The target was a DUF995 domain-containing protein from Rhodobacterales, of which the sequence used may represent a single domain. The binder was a 119-residue nanobody, numbered here sequentially rather than by an antibody scheme.

Target sequence: MRTLAVVTLCLCTGMARAEAPLSAEAFDALTLGRTMTWAEFGQVYGVEQYLPDRRVRWTVLGDDCKTGHWYAEGPAICFLYDDRLDPVCWEITQSGTGLLARHTASPPDAAPVVIVETSEPMACFGPEVGA

Starting nanobody: EVQLVESGGGLVQPGGSLTLSCAASGFTFSGYTMAWYRQAPGKKRELVAGILRFGGTYYMDSVKGRFTISRDNAKNSVYLQMNSLRAEDTAVYYCAAYLFNPYEAEYYWGQGTLVTVSS

Backbone model:
Amino acid sequence: MRTLAVVTLCLCTGMARAEAPLSAEAFDALTLGRTMTWAEFGQVYGVEQYLPDRRVRWTVLGDDCKTGHWYAEGPAICFLYDDRLDPVCWEITQSGTGLLARHTASPPDAAPVVIVETSEPMACFGPEVGA
Amino acid sequence: EVQLVESGGGLVQPGGSLTLSCAASGFTFSGYTMAWYRQAPGKKRELVAGILRFGGTYYMDSVKGRFTISRDNAKNSVYLQMNSLRAEDTAVYYCAAYLFNPYEAEYYWGQGTLVTVSS
């Protein structure tokens, strides 16, 4: 018998559907040590750097950097920056070569934010002002 | 307090044009993304067009080439120029303002303005 049952499920990969929100461990594995752009409507508006111990740095295109941390709460990844009282929480999914983020209080049908890795150095005026 | 006040809706024939306006107050307008949403009877609300604080724009596929979003930071206003209107563009149009990033989140909605496209 020469029957090789190679199941190629090309049809199953052609249907776009909502991916499950990332766990803390999955988000950490996808982001740790990376600098990632956040884009809305196809245009980058900020950059976040993901550091050990779930710490983060954020800037809006060359402004002062903010520092904080992230944690998971249920299906959400929440960011709490050191000078903020309230977290900002996102349901984040993996999509293609990047991540899609949707704020938990977004208007219905809002376009998701697209998060992708960049090789550009993060420019900050805070403690790690570059040379 | 924060207000977003839409105007310019009305009845128009297919192929006609309208300009929607949204006047904002009570927040620093130039720092926010502005958007137009619409909701037709019995339908879910959908994003029509958006404009970033730096001028980058987005359009849903069905309105590309017909609608143009713009903003005037000096007048705290966002506009939607709607050309070549079709019956399926009939909806209540909502102005929205939002600032969503990992550091902060704010959003506001207007009360809506009705656009009816009918022969």

The site on the target comprised strands rich in aromatic residues, including Trp38, Tyr45, Trp58, Phe79, Tyr81 and Trp90, and loops carrying Phe41, Asp83, Arg84 and Pro107. The nanobody initially met it mainly through CDR3, with further contacts from CDR1, CDR2 and the framework. All structures and binding effects described here were computed rather than measured. Each trial was compared with the reference, the best design up to that point.

## Trial 1: Positions 58, 101 and 102

The swaps Tyr58→Trp, Asn101→Leu and Pro102→Met were predicted to compromise affinity severely. In the reference, Tyr58 lay against target Phe41, Asn101 against target Tyr45 and Trp58, and Pro102 among target Trp38, Glu48, Trp58 and Phe79. The variant could not be placed reliably. Losing proline may have loosened CDR3, although no swap was isolated.

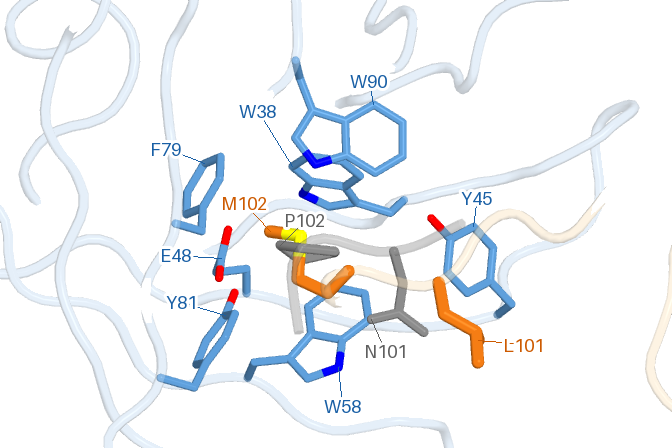
Pro102→Met and Asn101→Leu, with old side chains gray, new ones orange, and target residues, including Trp38, Trp58 and Phe79, blue. Dashes in these pictures mark polar contacts in a single prediction; some don't hold up in repeat predictions, and the text doesn't count them.

## Trial 2: Position 98

Under Tyr98→His in CDR3, predicted binding was essentially unaffected, and the reference stood. Histidine lost tyrosine's packing against target Glu40 but kept the hydrogen bond, suggesting that the polar contact mattered more.

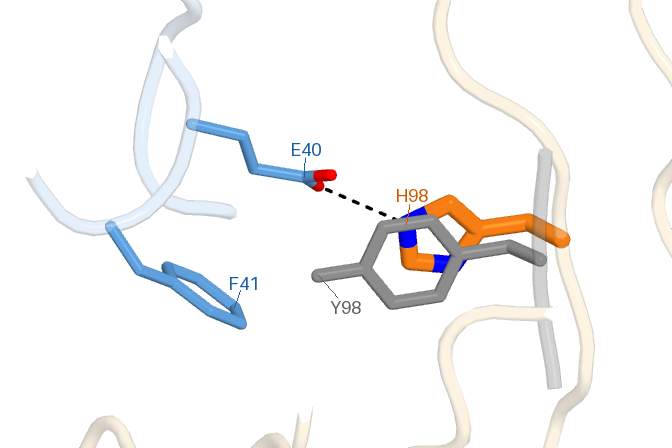
Tyr98→His beside target Glu40 and Phe41.

## Trial 3: Positions 54 and 101

With Phe54→Leu and Asn101→Ser included, the binder was expected to track the reference closely. In CDR2, leucine gave up phenylalanine's contact with target Leu61 and only grazed target Gln43. Serine retained target Trp58 but not Tyr45. Neither swap was adopted here.

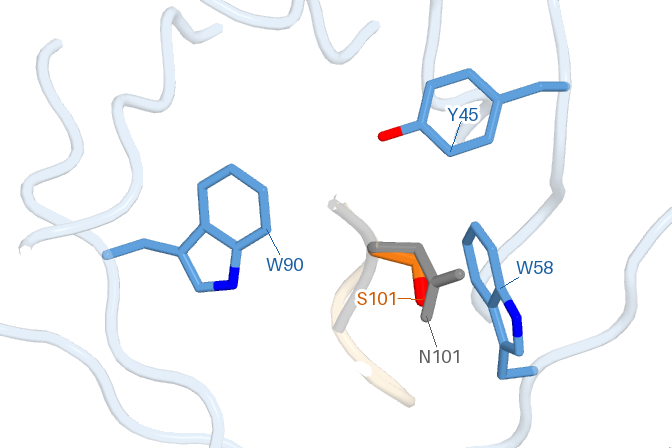
Asn101→Ser near target Tyr45, Trp58 and Trp90.

## Trial 4: Positions 57, 58 and 103

Together, Thr57→Arg, Tyr58→Leu and Tyr103→Pro sharply reduced predicted affinity, leaving no dependable model of the complex. Both CDR2 positions had adjoined target Phe41. Tyr103 had rested against target Trp58, Lys66 and Tyr81, with hydrogen bonds to target Asp83 and, through backbone, Arg84. Proline may have distorted this part of CDR3.

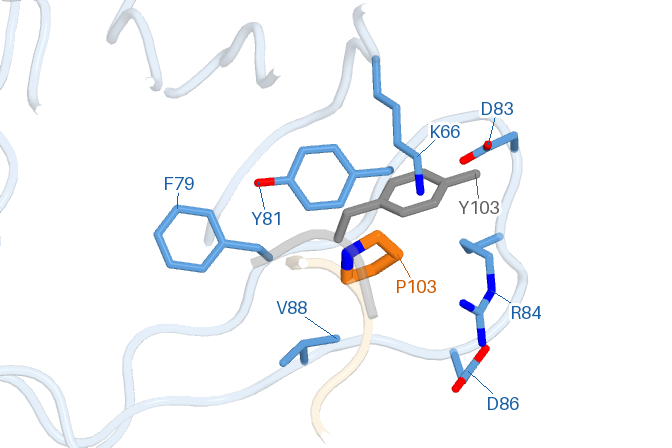
Tyr103→Pro near target Lys66, Tyr81, Asp83 and Arg84.

## Trial 5: Positions 33, 50 and 101

Under Thr33→Lys, Gly50→Lys and Asn101→Arg, computed binding was far worse, and no reliable arrangement emerged. Thr33 in CDR1 had hydrogen-bonded to target Glu40, while Gly50 had skimmed target Phe41. Three long, positively charged side chains may have crowded an interface built around smaller ones.

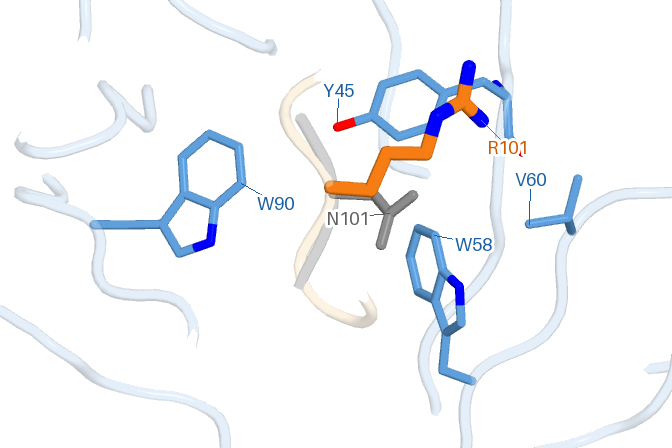
Asn101→Arg beside target Tyr45, Trp58 and Val60.

## Trial 6: Positions 98 and 104

Carrying Tyr98→Leu and Glu104→Asp, the binder was predicted to underperform the reference. Leucine lost the hydrogen bond and packing with target Glu40, whereas aspartate turned a marginal contact with target Arg84 into a salt bridge. Since histidine had been tolerated, the missing hydrogen bond was a plausible cause.

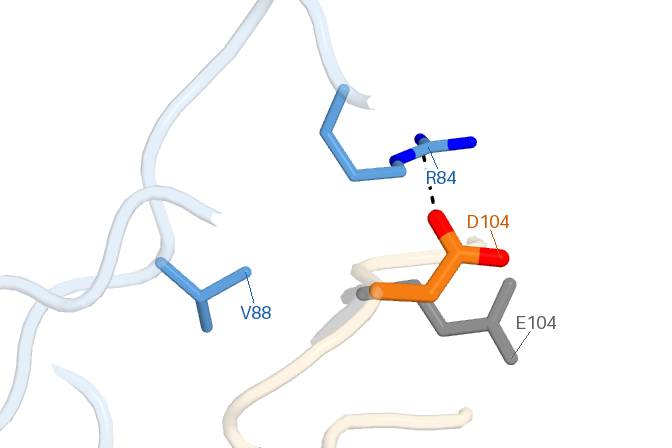
Glu104→Asp beside target Arg84 and Val88.

## Trial 7: Positions 33 and 103

The pair Thr33→Tyr and Tyr103→Arg lowered modelled affinity. Tyr33 still touched target Phe41 but lacked the hydrogen bond to target Glu40. Arg103 formed a salt bridge with target Asp83, yet lay near target Lys66 and Arg84, whose positive charges may have offset that attraction.

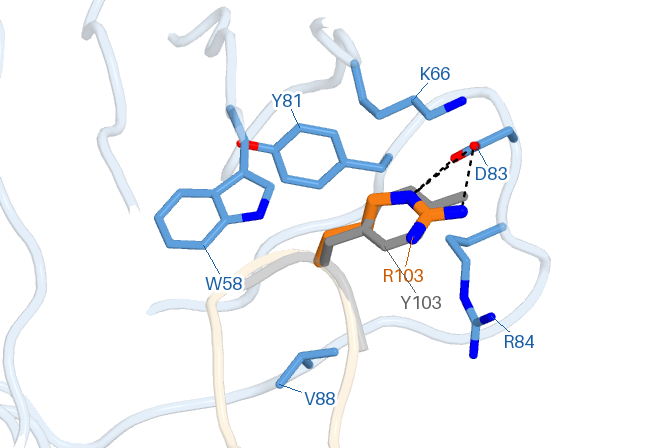
Tyr103→Arg among target Lys66, Asp83 and Arg84.

## Trial 8: Positions 31, 101 and 107

Under Gly31→Arg, Asn101→Asp and Tyr107→Phe, predicted binding was little changed, and the reference remained. Aspartate preserved asparagine's packing, while the other two positions scarcely engaged the target. Elsewhere, binder Arg53 gained a salt bridge with target Glu40, and binder Phe54 lost target Leu61.

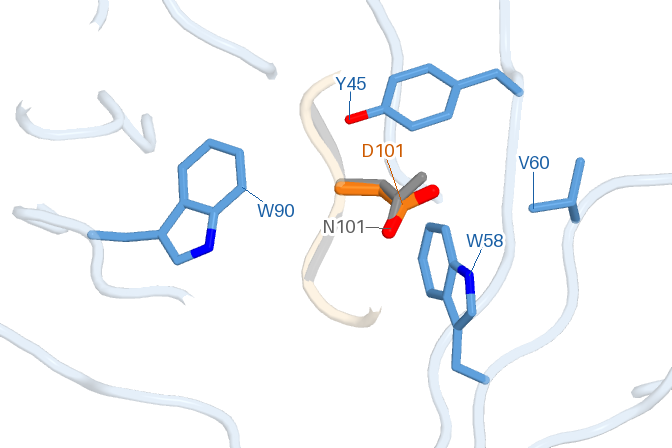
Asn101→Asp near target Tyr45 and Trp58.

## Trial 9: Positions 56 and 102

With Gly56→His and Pro102→Phe, the binder was expected to fall far below the reference, and its placement became uncertain. Gly56 had only brushed target Gln43, whereas Pro102 had nestled among aromatic rings. This second severe loss involving proline suggested that its compact, rigid ring suited that pocket.

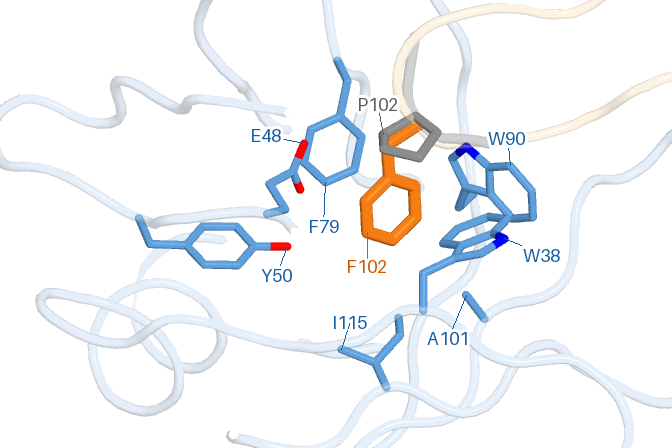
Pro102→Phe among target Trp38, Glu48, Phe79 and Trp90.

## Trial 10: Position 101

The single swap Asn101→Ile compromised predicted affinity. Isoleucine still contacted target Tyr45 and Trp58, but target Arg84 lost its backbone hydrogen bond with binder Tyr103 while gaining a salt bridge to binder Glu104. The branched side chain may have shifted the loop.

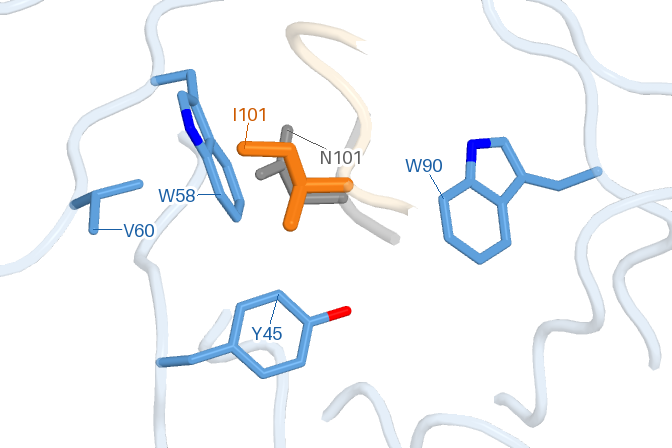
Asn101→Ile beside target Tyr45, Trp58 and Val60.

## Trial 11: Positions 98, 100 and 107

Under Tyr98→His, Phe100→Leu and Tyr107→Phe, predicted binding was better, and this design became the reference. His98 maintained both interactions with target Glu40. Leu100 kept the backbone hydrogen bond to target Tyr45 and the packing against target Trp90 and His103, but released target Ser106 and Pro107. Phe107 reached target His103 and Ser106, where tyrosine had merely grazed target Ala105. The smaller leucine may have made room for it, although Leu100 was never tested alone.

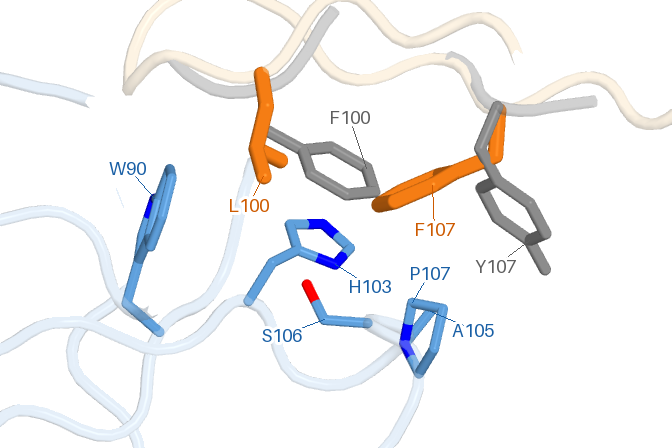
Phe100→Leu and Tyr107→Phe near target Trp90, His103 and Ser106.

## Trial 12: Positions 33, 51 and 103

With Thr33→Ser, Ile51→Tyr and Tyr103→Phe present, the binder was predicted to trail the reference. Serine lost threonine's hydrogen bond to target Glu40 and its packing against target Phe41, and Tyr51 made no lasting contact. Phe103 packed as tyrosine had, without the hydrogen bond to target Asp83. Any of these changes could have contributed.

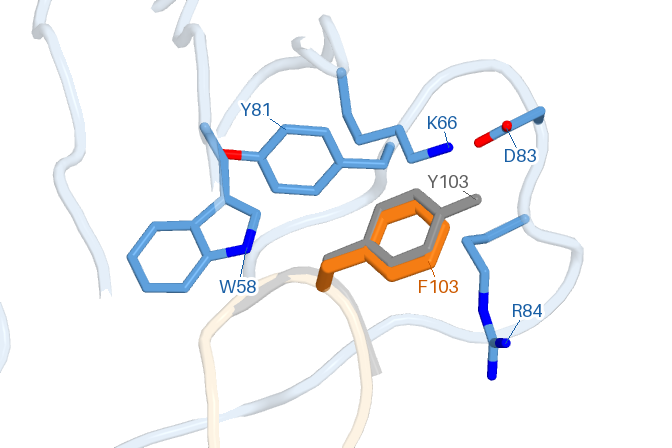
Tyr103→Phe among target Trp58, Tyr81 and Asp83.

## Trial 13: Positions 50 and 103

The swaps Gly50→Ala and Tyr103→Leu spared predicted affinity but were not retained. Leucine kept contact with target Trp58, Lys66 and Tyr81 while losing both hydrogen bonds. New packing of Ala50 against target Phe41, and of binder Pro102 against target Tyr81, may have compensated.

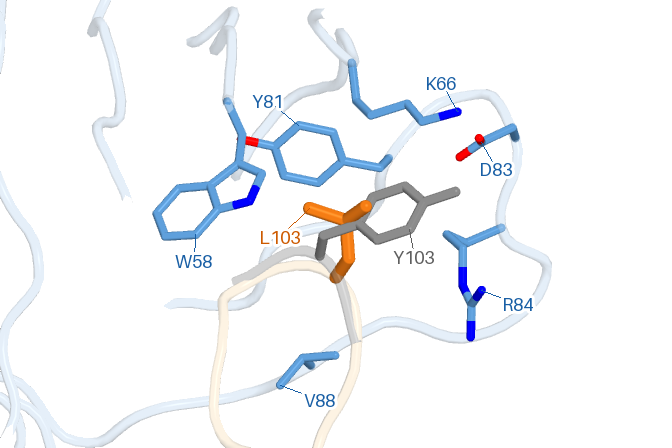
Tyr103→Leu near target Trp58, Lys66 and Tyr81.

## Trial 14: Position 53

Under Arg53→Phe in CDR2, computed binding improved, and the swap was carried forward. Arginine had hardly reached target Val60, whereas phenylalanine lay against target Val60 and Leu61, and binder Phe54 gained target Tyr45. A nonpolar ring probably suited this hydrophobic patch better than a charged group.

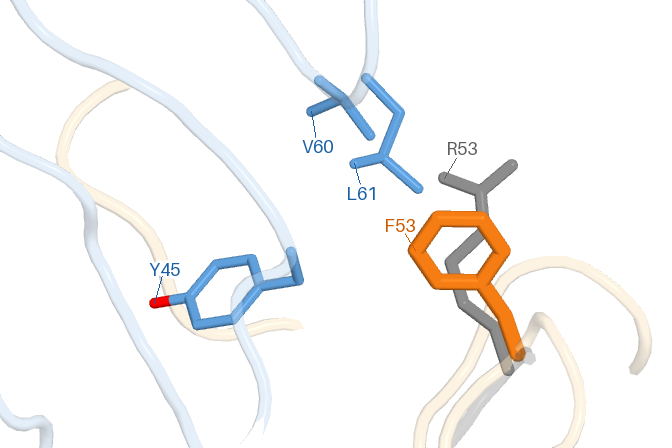
Arg53→Phe beside target Tyr45, Val60 and Leu61.

## Trial 15: Positions 54 and 101 again

With Phe54→Leu and Asn101→Ser, the binder was now expected to outbind the reference, and both were kept. Leu54 retained target Tyr45 and Leu61 and added Gln43, while Ser101 again held only target Trp58. Binder Phe53 gained target Tyr45, and binder Gly56 formed a backbone hydrogen bond to target Gln43, although framework Arg45 lost its salt bridge with target Asp109. The pair had been neutral in trial 3, so its value apparently depended on intervening swaps, perhaps the neighboring Phe53.

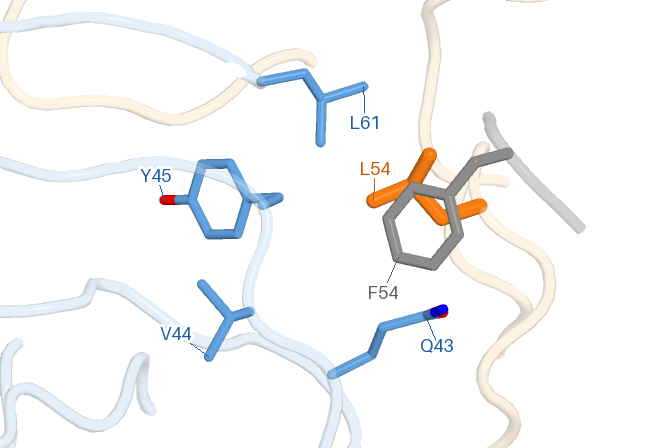
Phe54→Leu near target Gln43, Tyr45 and Leu61.

## Trial 16: Position 50

The Gly50→Asn swap weakened predicted affinity. Asparagine contacted target Phe41 more fully than glycine had, but binder Thr33, Tyr37 and Leu54 lost their packing against target Phe41, Pro107 and Gln43, respectively. A side chain larger than alanine may have displaced the surrounding interface.

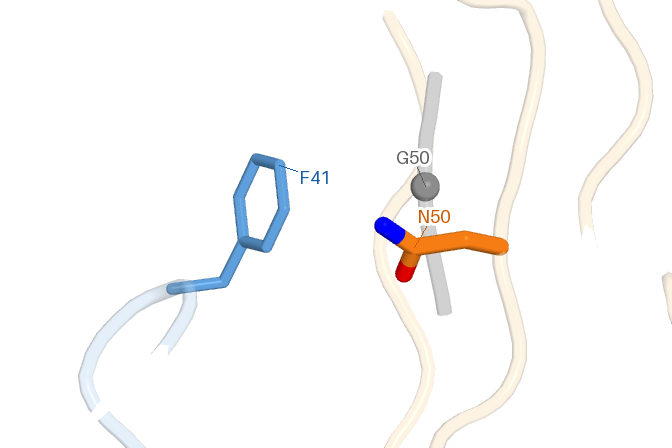
Gly50→Asn beside target Phe41.

## Trial 17: Positions 99 and 107

Under Leu99→Ile and Phe107→Trp, modelled binding was stronger, and both swaps were adopted. Trp107 exchanged phenylalanine's contact with target His103 for target Ser106, Pro107 and Ala110, while framework Tyr37 gained target Asp109. The broader ring plausibly covered this loop better. Position 99 made no persistent contact before or after, although an indirect contribution remained possible.

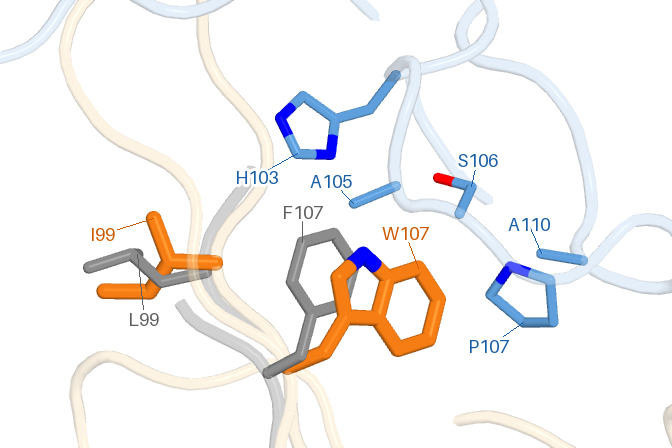
Phe107→Trp and Leu99→Ile, with target Ser106, Pro107 and Ala110.

## What the predictions favored

The best design came from trial 17 and was predicted to bind far better than the start, with a confidently modelled interface. It carried Arg53→Phe, Phe54→Leu, Tyr98→His, Leu99→Ile, Phe100→Leu, Asn101→Ser and Tyr107→Trp.

Final nanobody: EVQLVESGGGLVQPGGSLTLSCAASGFTFSGYTMAWYRQAPGKKRELVAGILFLGGTYYMDSVKGRFTISRDNAKNSVYLQMNSLRAEDTAVYYCAAHILSPYEAEWYWGQGTLVTVSS

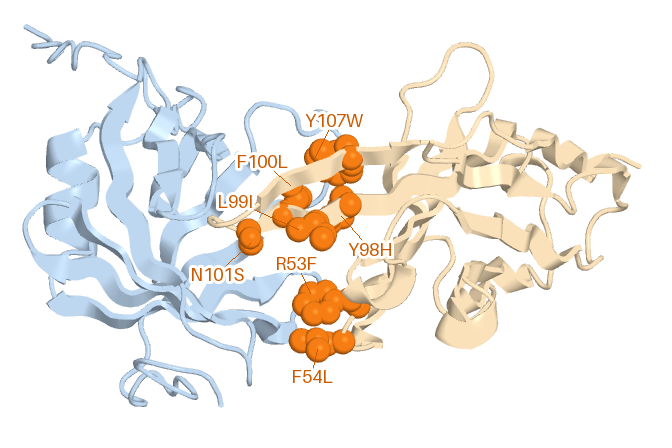
The final complex, with the target pale blue, the binder pale orange and side chains differing from the start as orange spheres.

CDR3 carried most of the interface. The predictions favored a hydrogen-bonding residue at 98 for target Glu40, leucine at 100 against target Trp90 and His103, a small polar residue at 101, and proline at 102 in the aromatic pocket. Tyrosine suited 103, although leucine was tolerated alongside Ala50, and a large aromatic at 107 suited the loop around target Pro107. In CDR2, they favored hydrophobic Phe53 and Leu54 near target Tyr45, while binder Thr33 and Tyr58 remained against target Phe41.

The clearest choices to avoid, each predicted to weaken binding on its own, were isoleucine at 101 and asparagine at 50. With less certainty, because these swaps came in combinations, the predictions also disfavored replacing binder Thr33 or Pro102, removing the polar group at 98, and placing proline or a positive charge at 103.